# Side-chain swaps in a minibinder against hemerythrin

The starting design was a 69-residue minibinder that laid two helices against a largely helical face of a Burkholderiales hemerythrin.

Target sequence: MAYFEWADDMVIDGGPIDADHRLLVDLVNELHTATREGQGRAVVASILHRVITSTQDHLRNEEHLMAQMGFPDLDNHKIGHNHFMDQLWDLEKKLQAGSITVAAQLSAVLRDWLSLHIRRNDKELLRFQRRKAREQARASAGTKAPLLAPGKPSQAAAVPGAALAKPVTKV

Starting design: DDEEEDEEERRMAEEMFRNHRRFFRRMMKLFRRRAEEGDEEARREFEIFKEIYDLFQNMFQQFLEQMQQ

Predicted structure:
């Protein structure tokens, strides 16, 4: 029914990253509906701006989480994110003079981008987090009793990127 | 199974790319013909469609690079 449907294989963290993705899915559907129904250029431009700014916010949130996790190759991800956002901002400026047909095609590209982004990029974050958790469990089993006993508090609850998934705990 | 998921994602991405490429080739041919006939609006739309296609190509290239890691 919806132009861009949420699928079970798109779930990453059951929390803030999935909330970002659901917002973006909703905004892409709004953009598609507005262009298909021939809503005015000002309405389409407003929705597109929200898509673009929400995408930037999401990618920044993701980059913060990647840095906190020690995710390898973060600099290359940031370069790719910046290039993608630069192209979106440039297209936004040009669409002020373009047709609604062009905006409809952009919604298709954004749908497919988000689908690939979730299934590849964000799943790599989840896989990396799981690998680190397994490595920590093996290290703990080889040296000491469970980490839940130490008296030092975890700082993960205050970290903005902790919302992606389960924080890596040392306790 | 990570390899199975990755291979399925690659096939899905390749199908998406082929579908977008077919659509853009058809639309660019139509716009170019109209632009050659003096349709200035079609010329402007041709340039914007080309930029949207470039956006998708860059996205697809980034996806392929991530899969090789």
């Amino acid at each position: 029914m919806a132009y861009f449907e949420w699928a079970d294989d798109m779930v990453i963290d059951g929390g803030p990253i999935d909330a970002d993705h659901r917002l973006l899915v909703d905004l892409v559907n709004e953009l598609h509906t507005a262009t298909r129904e021939g809503q005015g250029r000002a309405v389409v431009a407003s929705i597109l701006h929200r898509v673009i700014t929400s995408t930037q916010d999401h990618l920044r949130n993701e980059e913060h989480l990647m840095a906190q996790m020690g995710f390898p190759d973060l600099d290359n991800h940031k370069i790719g994110h910046n290039h993608f956002m630069d192209q979106l901002w440039d297209l936004e400026k040009k669409l002020q003079a373009g047709s609604i047909t062009v905006a409809a095609q952009l919604s298709a590209v954004l749908r497919d981008w988000l689908s690939l982004h979730i299934r590849r990029n964000d799943k790599e974050l989840l896989r990396f987090q799981r690998r680190k958790a397994r490595e920590q469990a093996r290290a703990s089993a080889g040296t000491k009793a469970p980490l839940l006993a130490p008296g030092k508090p975890s700082q993960a609850a205050a970290v903005p990127g902790a919302a992606l998934a389960k924080p890596v705990t040392k306790v | 199974d990570d390899e199975e998921e990755d291979e399925e994602e690659r096939r899905m991405a390749e199908e998406m790319f082929r579908n977008h490429r077919r659509f853009f080739r058809r639309m660019m041919k139509l716009f170019r013909r109209r632009a050659e006939e003096g349709d200035e609006e079609a010329r402007r739309e041709f340039e914007i469609f080309k930029e949207i296609y470039d956006l998708f190509q860059n996205m697809f290239q980034q996806f392929l690079e991530q899969m090789q890691q």

All structures here were models, and every effect on binding was calculated rather than measured. Swaps always refer to binder residues, and each variant was compared with the working design, the best up to that point.

In the first helix, binder Asp2, Asp6 and Glu9 paired with a basic target patch comprising Arg120, Lys123 and Arg127, while binder Met16 and His20 met target Asp112. In the second, binder Ile48, Ile52 and Leu55 covered a hydrophobic surface around target Leu91, Val102 and Val109.

## Arginine 44 to asparagine, glutamate 45 to glutamine and isoleucine 48 to valine

Predicted affinity was lower, and the starting design was retained. Binder Gln45 lacked the glutamate's hydrogen bond to target Ser99, and the shorter Val48 kept target Leu95 and Val102 but no longer reached Lys94. Position 44 had scarcely touched the target, making the other swaps likelier causes.

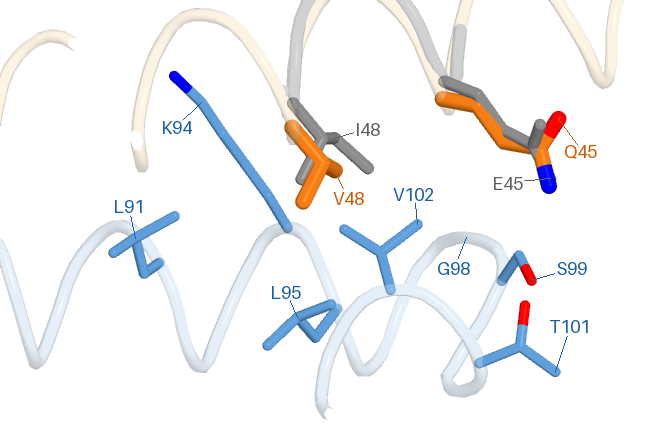
Isoleucine 48 to valine and glutamate 45 to glutamine near target Lys94, Leu95, Ser99 and Val102, with old side chains gray, new ones orange and target residues blue. Throughout, dashed lines are the polar contacts of just the one model drawn; the description keeps to bonds found in a majority of the models.

## Methionine 16 to phenylalanine and asparagine 58 to alanine

This pair was predicted to impair binding and was dropped. Binder Phe16 lay against target Asp112 and Leu116, as methionine had, so the ring found no new partner. Ala58 could not preserve the asparagine's hydrogen bond to target Gln87.

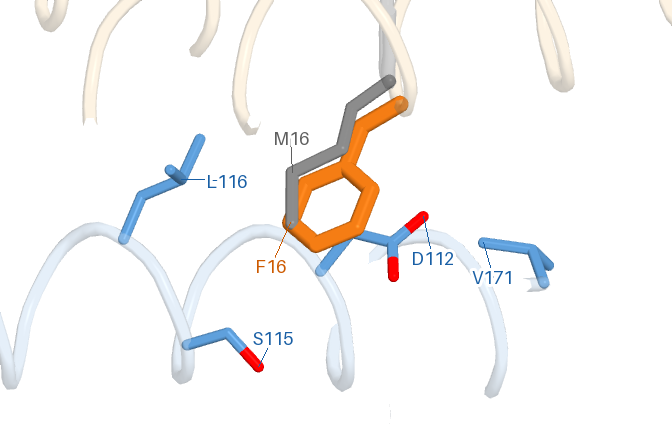
Methionine 16 to phenylalanine beside target Asp112, Ser115 and Leu116.

## Aspartate 2 to arginine and phenylalanine 56 to arginine

Predicted affinity decreased, and neither arginine was kept. Reversing the charge at binder position 2 removed its salt bridge to target Arg127 and left it against Ala165. Arg56 still touched target Val109 and gained a salt bridge to Asp112, but the pose shifted, pulling binder His20 off target Ala108 and Val109.

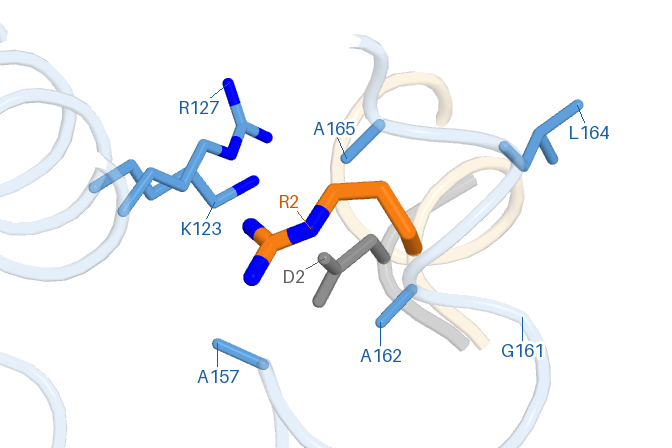
Aspartate 2 to arginine with target Arg127 and Ala165, the old binder overlaid on the new pose.

## Alanine 13 to leucine, glutamate 45 to glutamine, glutamate 51 to glutamine and methionine 67 to lysine

Predicted affinity fell sharply, and the variant was discarded. It could not be placed reliably, so only the old contacts offered clues. Binder Glu51 had formed a salt bridge with target Lys94, and Glu45 a hydrogen bond with Ser99. Leucine may have crowded target Leu116, where Ala13 had fitted, and Lys67 put a positive charge where methionine had touched target Arg120.

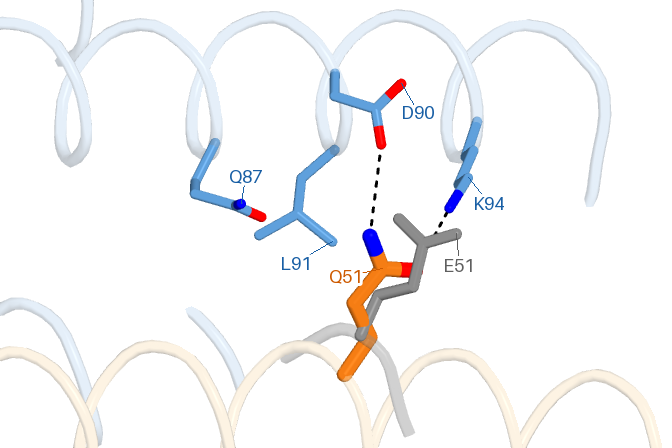
Glutamate 51 to glutamine near target Asp90, Leu91 and Lys94.

## Glutamate 9 to methionine, arginine 44 to aspartate and methionine 59 to aspartate

These swaps were predicted to impair binding severely and were not adopted. No dependable pose emerged. Binder Met59 had rested on target Asp112 and Trp113, an unpromising place for another carboxylate. Met9 could not retain the glutamate's salt bridges to target Arg120 and Lys123, while Arg44 had only grazed Ala97.

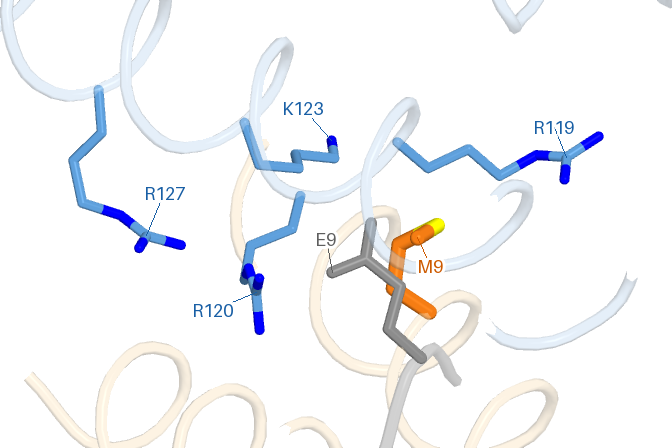
Glutamate 9 to methionine beside target Arg119, Arg120 and Lys123.

## Aspartate 2 to glutamine and histidine 20 to isoleucine

Predicted affinity was far lower, so the working design stood. The binder's placement was too uncertain to read new contacts. Isoleucine could not replace the hydrogen bond from binder His20 to target Asp112, and glutamine lacked the charge that had paired Asp2 with target Arg127.

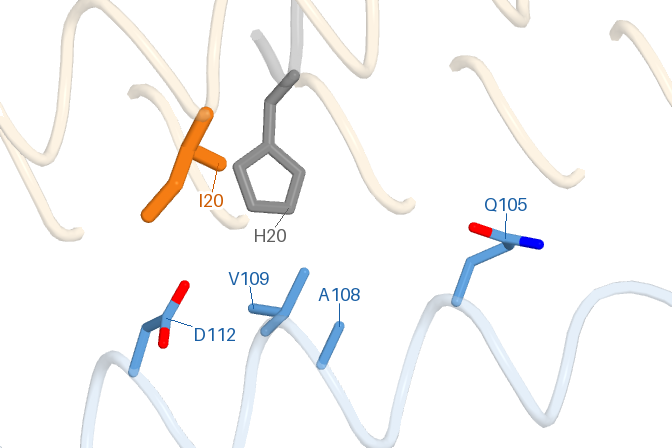
Histidine 20 to isoleucine near target Ala108, Val109 and Asp112.

## Glutamate 9 to leucine, glutamate 45 to aspartate and leucine 55 to phenylalanine

Predicted affinity increased, and this variant became the working design. Binder Phe55 kept the leucine's contacts with target Phe84, Gln87, Leu91 and Val109 and also reached Leu88 and Leu106, suggesting a better-filled hydrophobic hollow. Asp45 held the hydrogen bond to target Ser99, added one to its backbone and touched Val102. Leu9 gave up the glutamate's salt bridges and lay along target Arg119 and Arg120, whose long side chains offer nonpolar surface. The individual contributions were not separable.

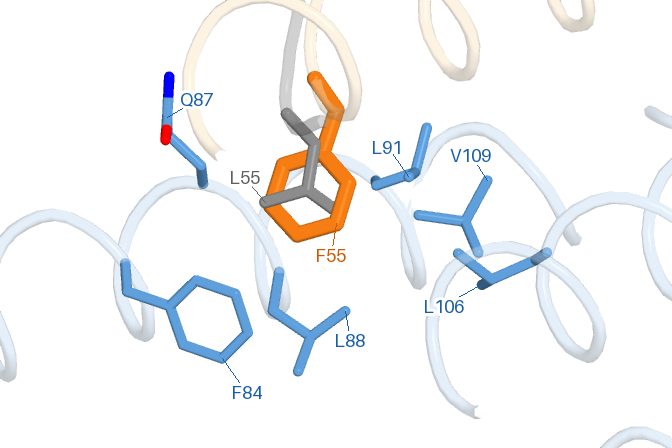
Leucine 55 to phenylalanine among target Phe84, Leu88, Leu91, Leu106 and Val109.

## Aspartate 2 to alanine, aspartate 6 to asparagine, methionine 16 to glutamate and phenylalanine 31 to leucine

A large loss of affinity was predicted, and the swaps were set aside. Binder positions 2 and 6 both lost their salt bridges to target Arg127, although Asn6 made a hydrogen bond to it. Glu16 withdrew from target Asp112, possibly through charge repulsion, and hardly met Leu116. Leu31 lost the ring's contact with target Thr101.

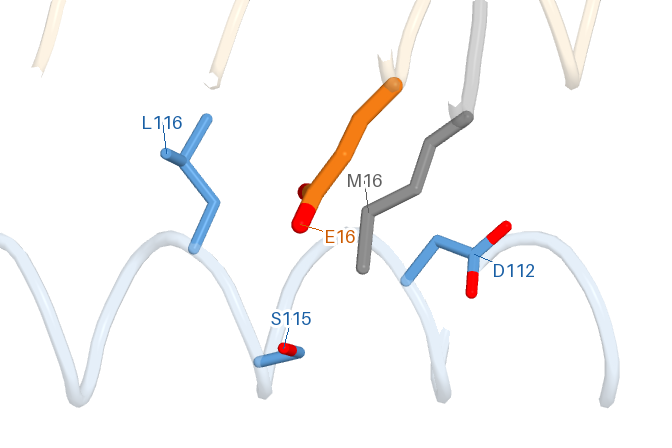
Methionine 16 to glutamate beside target Asp112 and Leu116.

## Methionine 27 to leucine, isoleucine 48 to alanine and isoleucine 52 to methionine

The variant had lower predicted affinity and was not pursued. Binder Leu27 and Met52 each gained contact with target Gln105, but Ala48 lost Leu95 and retained only Val102. As with valine, shortening position 48 may have left the hydrophobic surface poorly covered.

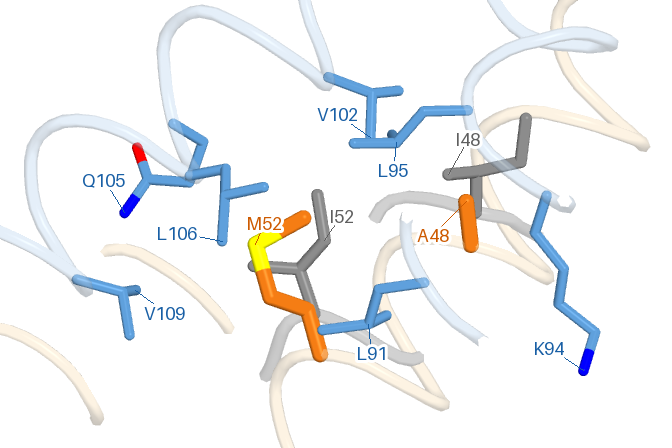
Isoleucine 52 to methionine and isoleucine 48 to alanine near target Leu91, Leu95, Val102 and Gln105.

## Leucine 9 to phenylalanine, aspartate 45 to asparagine and glutamate 51 to aspartate

Together these were predicted to impair binding, and none was retained. Binder Phe9 added contact with target Leu116, and Asp51 preserved the salt bridge to Lys94. The clearest loss was at Asn45, which still hydrogen-bonded to target Ser99 but no longer to its backbone.

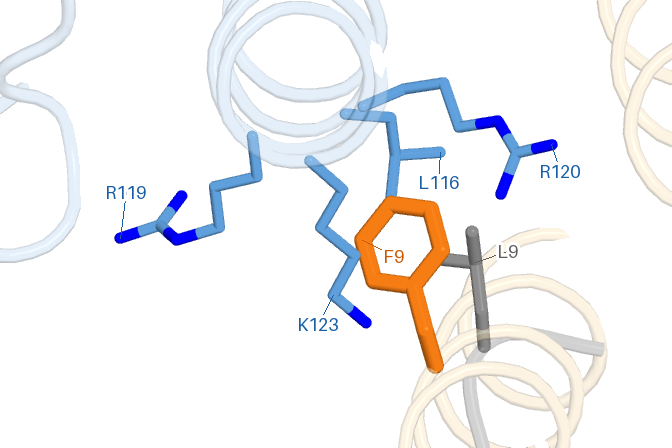
Leucine 9 to phenylalanine beside target Leu116, Arg119 and Arg120.

## Histidine 20 to glutamine and glutamate 41 to glutamine

This pair was predicted to improve binding and entered the working design. Binder Gln20 left target Val109, but kept the hydrogen bond to Asp112 and added bonds to Gln105 and the backbone of Ala108. An amide both donates and accepts hydrogen bonds, which may suit this polar site better than histidine or isoleucine. Gln41 traded contact with target Ser99 for a hydrogen bond to the backbone of Ala97, so either swap could have contributed.

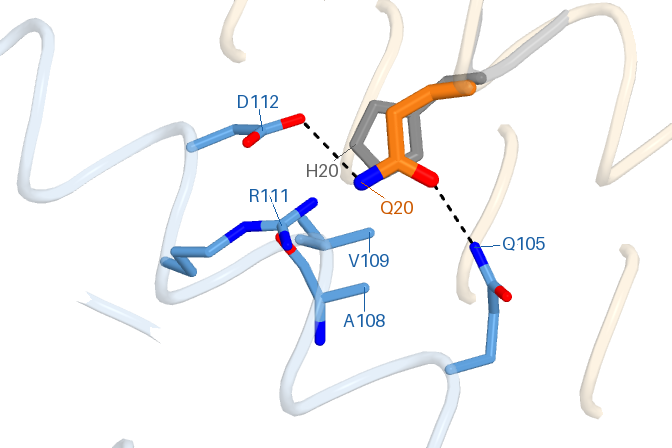
Histidine 20 to glutamine among target Gln105, Ala108 and Asp112.

## Glutamate 5 to aspartate, aspartate 6 to isoleucine, phenylalanine 24 to tyrosine and isoleucine 48 to proline

Predicted affinity decreased steeply, and the variant was abandoned. Binder positions 2, 5 and 6 all lost their salt bridges to target Arg127, and position 5 also lost its bridge to Lys123. Pro48 only brushed target Leu95 and Val102 and may have strained the second helix. Tyr24 gained a hydrogen bond to the backbone of target Gln105, but Gln20 lost its bond to that residue.

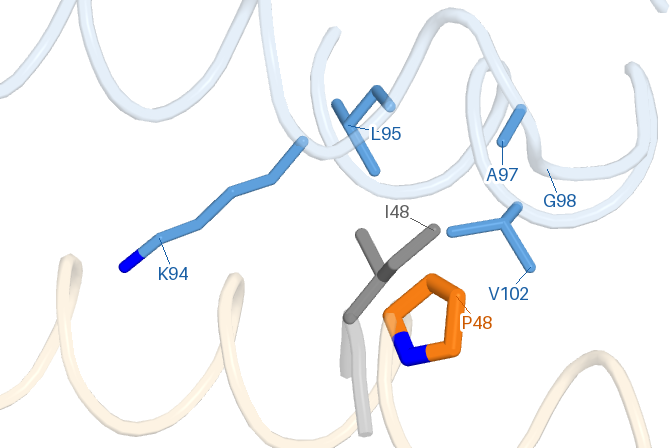
Isoleucine 48 to proline near target Leu95, Ala97 and Val102.

## Aspartate 2 to asparagine and phenylalanine 63 to leucine

Predicted affinity was lower, leaving the working design unchanged. Binder Asn2 kept a backbone hydrogen bond to target Arg127 but lost the salt bridges to Arg127 and Arg130, again suggesting that charge mattered here. Leu63 touched target Leu116 and Arg120, as the larger phenylalanine had.

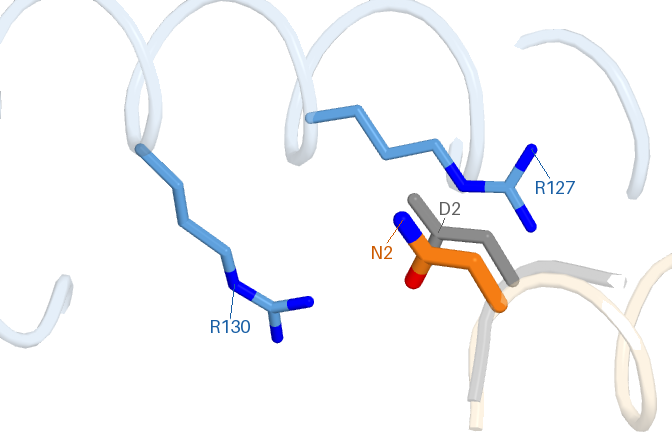
Aspartate 2 to asparagine beside target Arg127 and Arg130.

## Glutamate 7 to arginine, leucine 9 to aspartate and glutamine 66 to isoleucine

These swaps lowered predicted affinity and were not carried forward. Despite its basic surroundings, binder Asp9 formed no salt bridge, keeping target Arg119 but losing the leucine's contacts with Arg120 and Lys123. Ile66 still touched target Arg120 but lacked the glutamine's hydrogen bond. Position 7 stayed clear of the target.

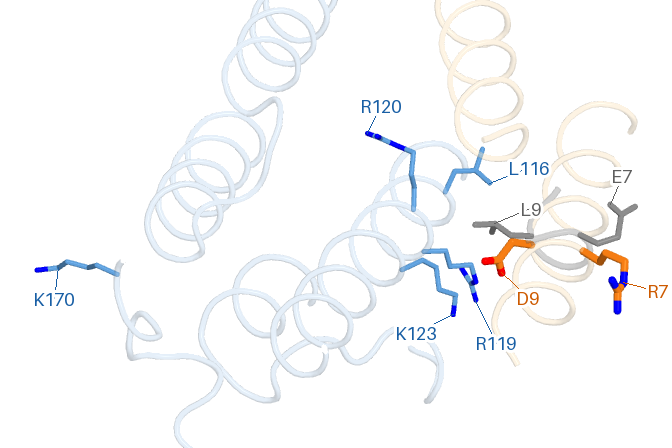
Leucine 9 to aspartate and glutamate 7 to arginine, with target Arg119, Arg120 and Lys123.

## Phenylalanine 23 to serine, methionine 27 to leucine, glutamate 37 to glycine and phenylalanine 49 to leucine

Predicted affinity was higher, and all four swaps joined the working design. Binder Ser23 replaced the ring's packing on target Gln105 with a hydrogen bond. Leu27 settled against that same glutamine, whereas methionine had only skimmed Thr101. Leu49 preserved contact with target Val102 and Gln105, and position 37 remained outside the interface. A better fit around Gln105 was a plausible explanation, although Leu27 had also appeared in an unfavorable variant.

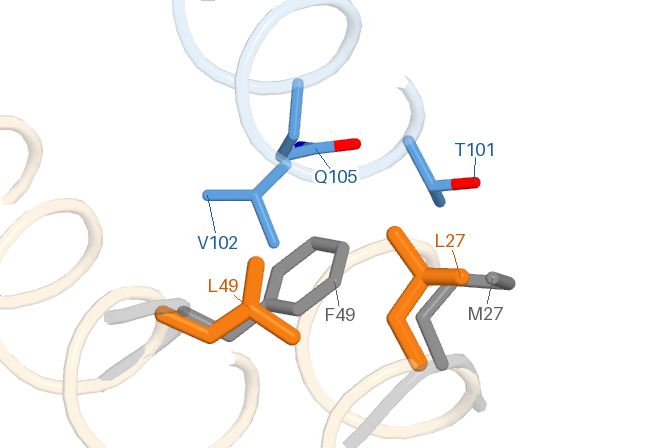
Phenylalanine 49 to leucine and methionine 27 to leucine near target Thr101, Val102 and Gln105.

## Phenylalanine 31 to isoleucine, leucine 49 to lysine, phenylalanine 56 to asparagine and glutamine 66 to alanine

This set was predicted to impair binding greatly and was rejected. Binder Lys49 gained a hydrogen bond to the backbone of target Thr101, but Gln20 and Ser23 lost theirs to Gln105, perhaps disturbed by the lysine. Ile31 lost contact with target Thr101, Asn56 put a polar group against Val109, and Ala66 held Arg120 only through a backbone hydrogen bond.

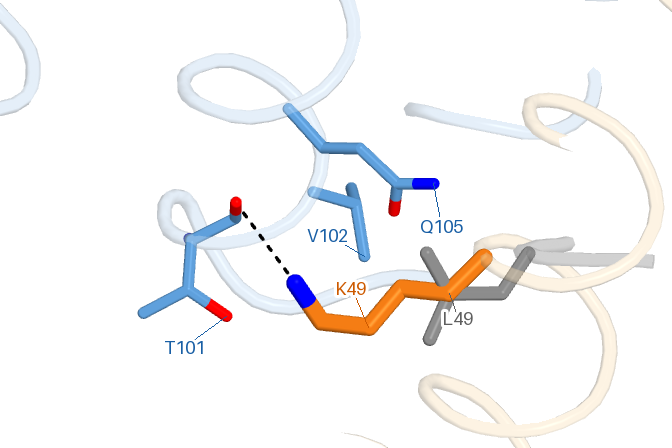
Leucine 49 to lysine beside target Thr101, Val102 and Gln105.

## Methionine 16 to tryptophan, phenylalanine 24 to methionine and phenylalanine 63 to valine

Predicted affinity decreased, and the working design was kept. Binder Trp16 added target Ser115 to its contacts, and Met24 retained Gln105 and Val109. However, the small Val63 lost target Leu116 and scarcely reached Arg120, and binder Ser23 lost its hydrogen bond to Gln105.

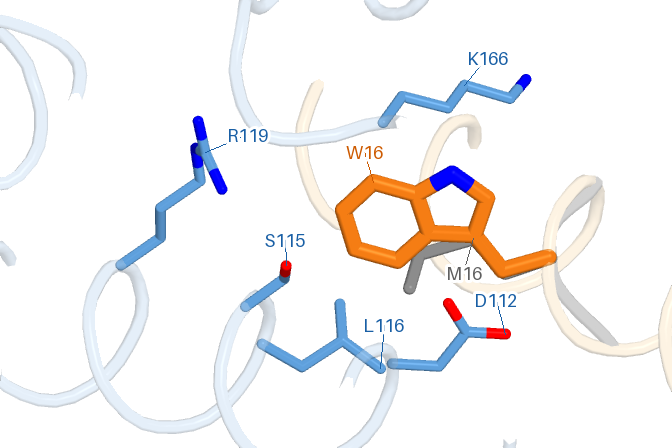
Methionine 16 to tryptophan near target Asp112, Ser115 and Leu116, the old binder overlaid on the new pose.

## The final design and what the target favored

The best design combined the three adopted sets: Leu9, Asp45 and Phe55; Gln20 and Gln41; and Ser23, Leu27, Gly37 and Leu49. Its predicted affinity was far higher than that of the starting design, and its interface was modelled with confidence.

Final design: DDEEEDEELRRMAEEMFRNQRRSFRRLMKLFRRRAEGGDEQARRDFEILKEIYDFFQNMFQQFLEQMQQ

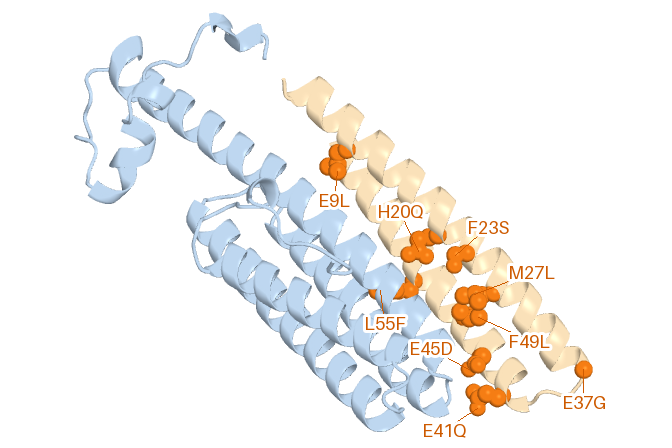
The final complex, with the target pale blue, the binder pale orange and side chains that differ from the start as orange spheres.

Because swaps always came in groups, preferences at single positions remained inferences. The predictions favored a hydrophobic second helix: binder Phe55 in the hollow lined by target Phe84, Leu88, Leu91 and Leu106, with Ile48, Leu49 and Ile52 around target Val102. They also favored keeping Met59 on target Trp113 and the rings of binder Phe31, Phe56 and Phe63.

Polar sites favored side chains able to hydrogen-bond: binder Gln20 and Ser23 at target Gln105, with Gln20 also bridging to Asp112; Gln41 and Asp45 near target Ala97 and Ser99; and Gln66 at target Arg120. Acidic residues were preferred at binder positions 2, 5 and 6, facing target Arg127, whereas nearby position 9 did best with leucine.

The predictions argued against removing those acidic charges, shortening positions 48 or 63, or placing a carboxylate at 16 or 59 beside target Asp112. Extra bulk at 16, or a new polar contact gained while existing ones were lost, brought no predicted benefit in the combinations tried.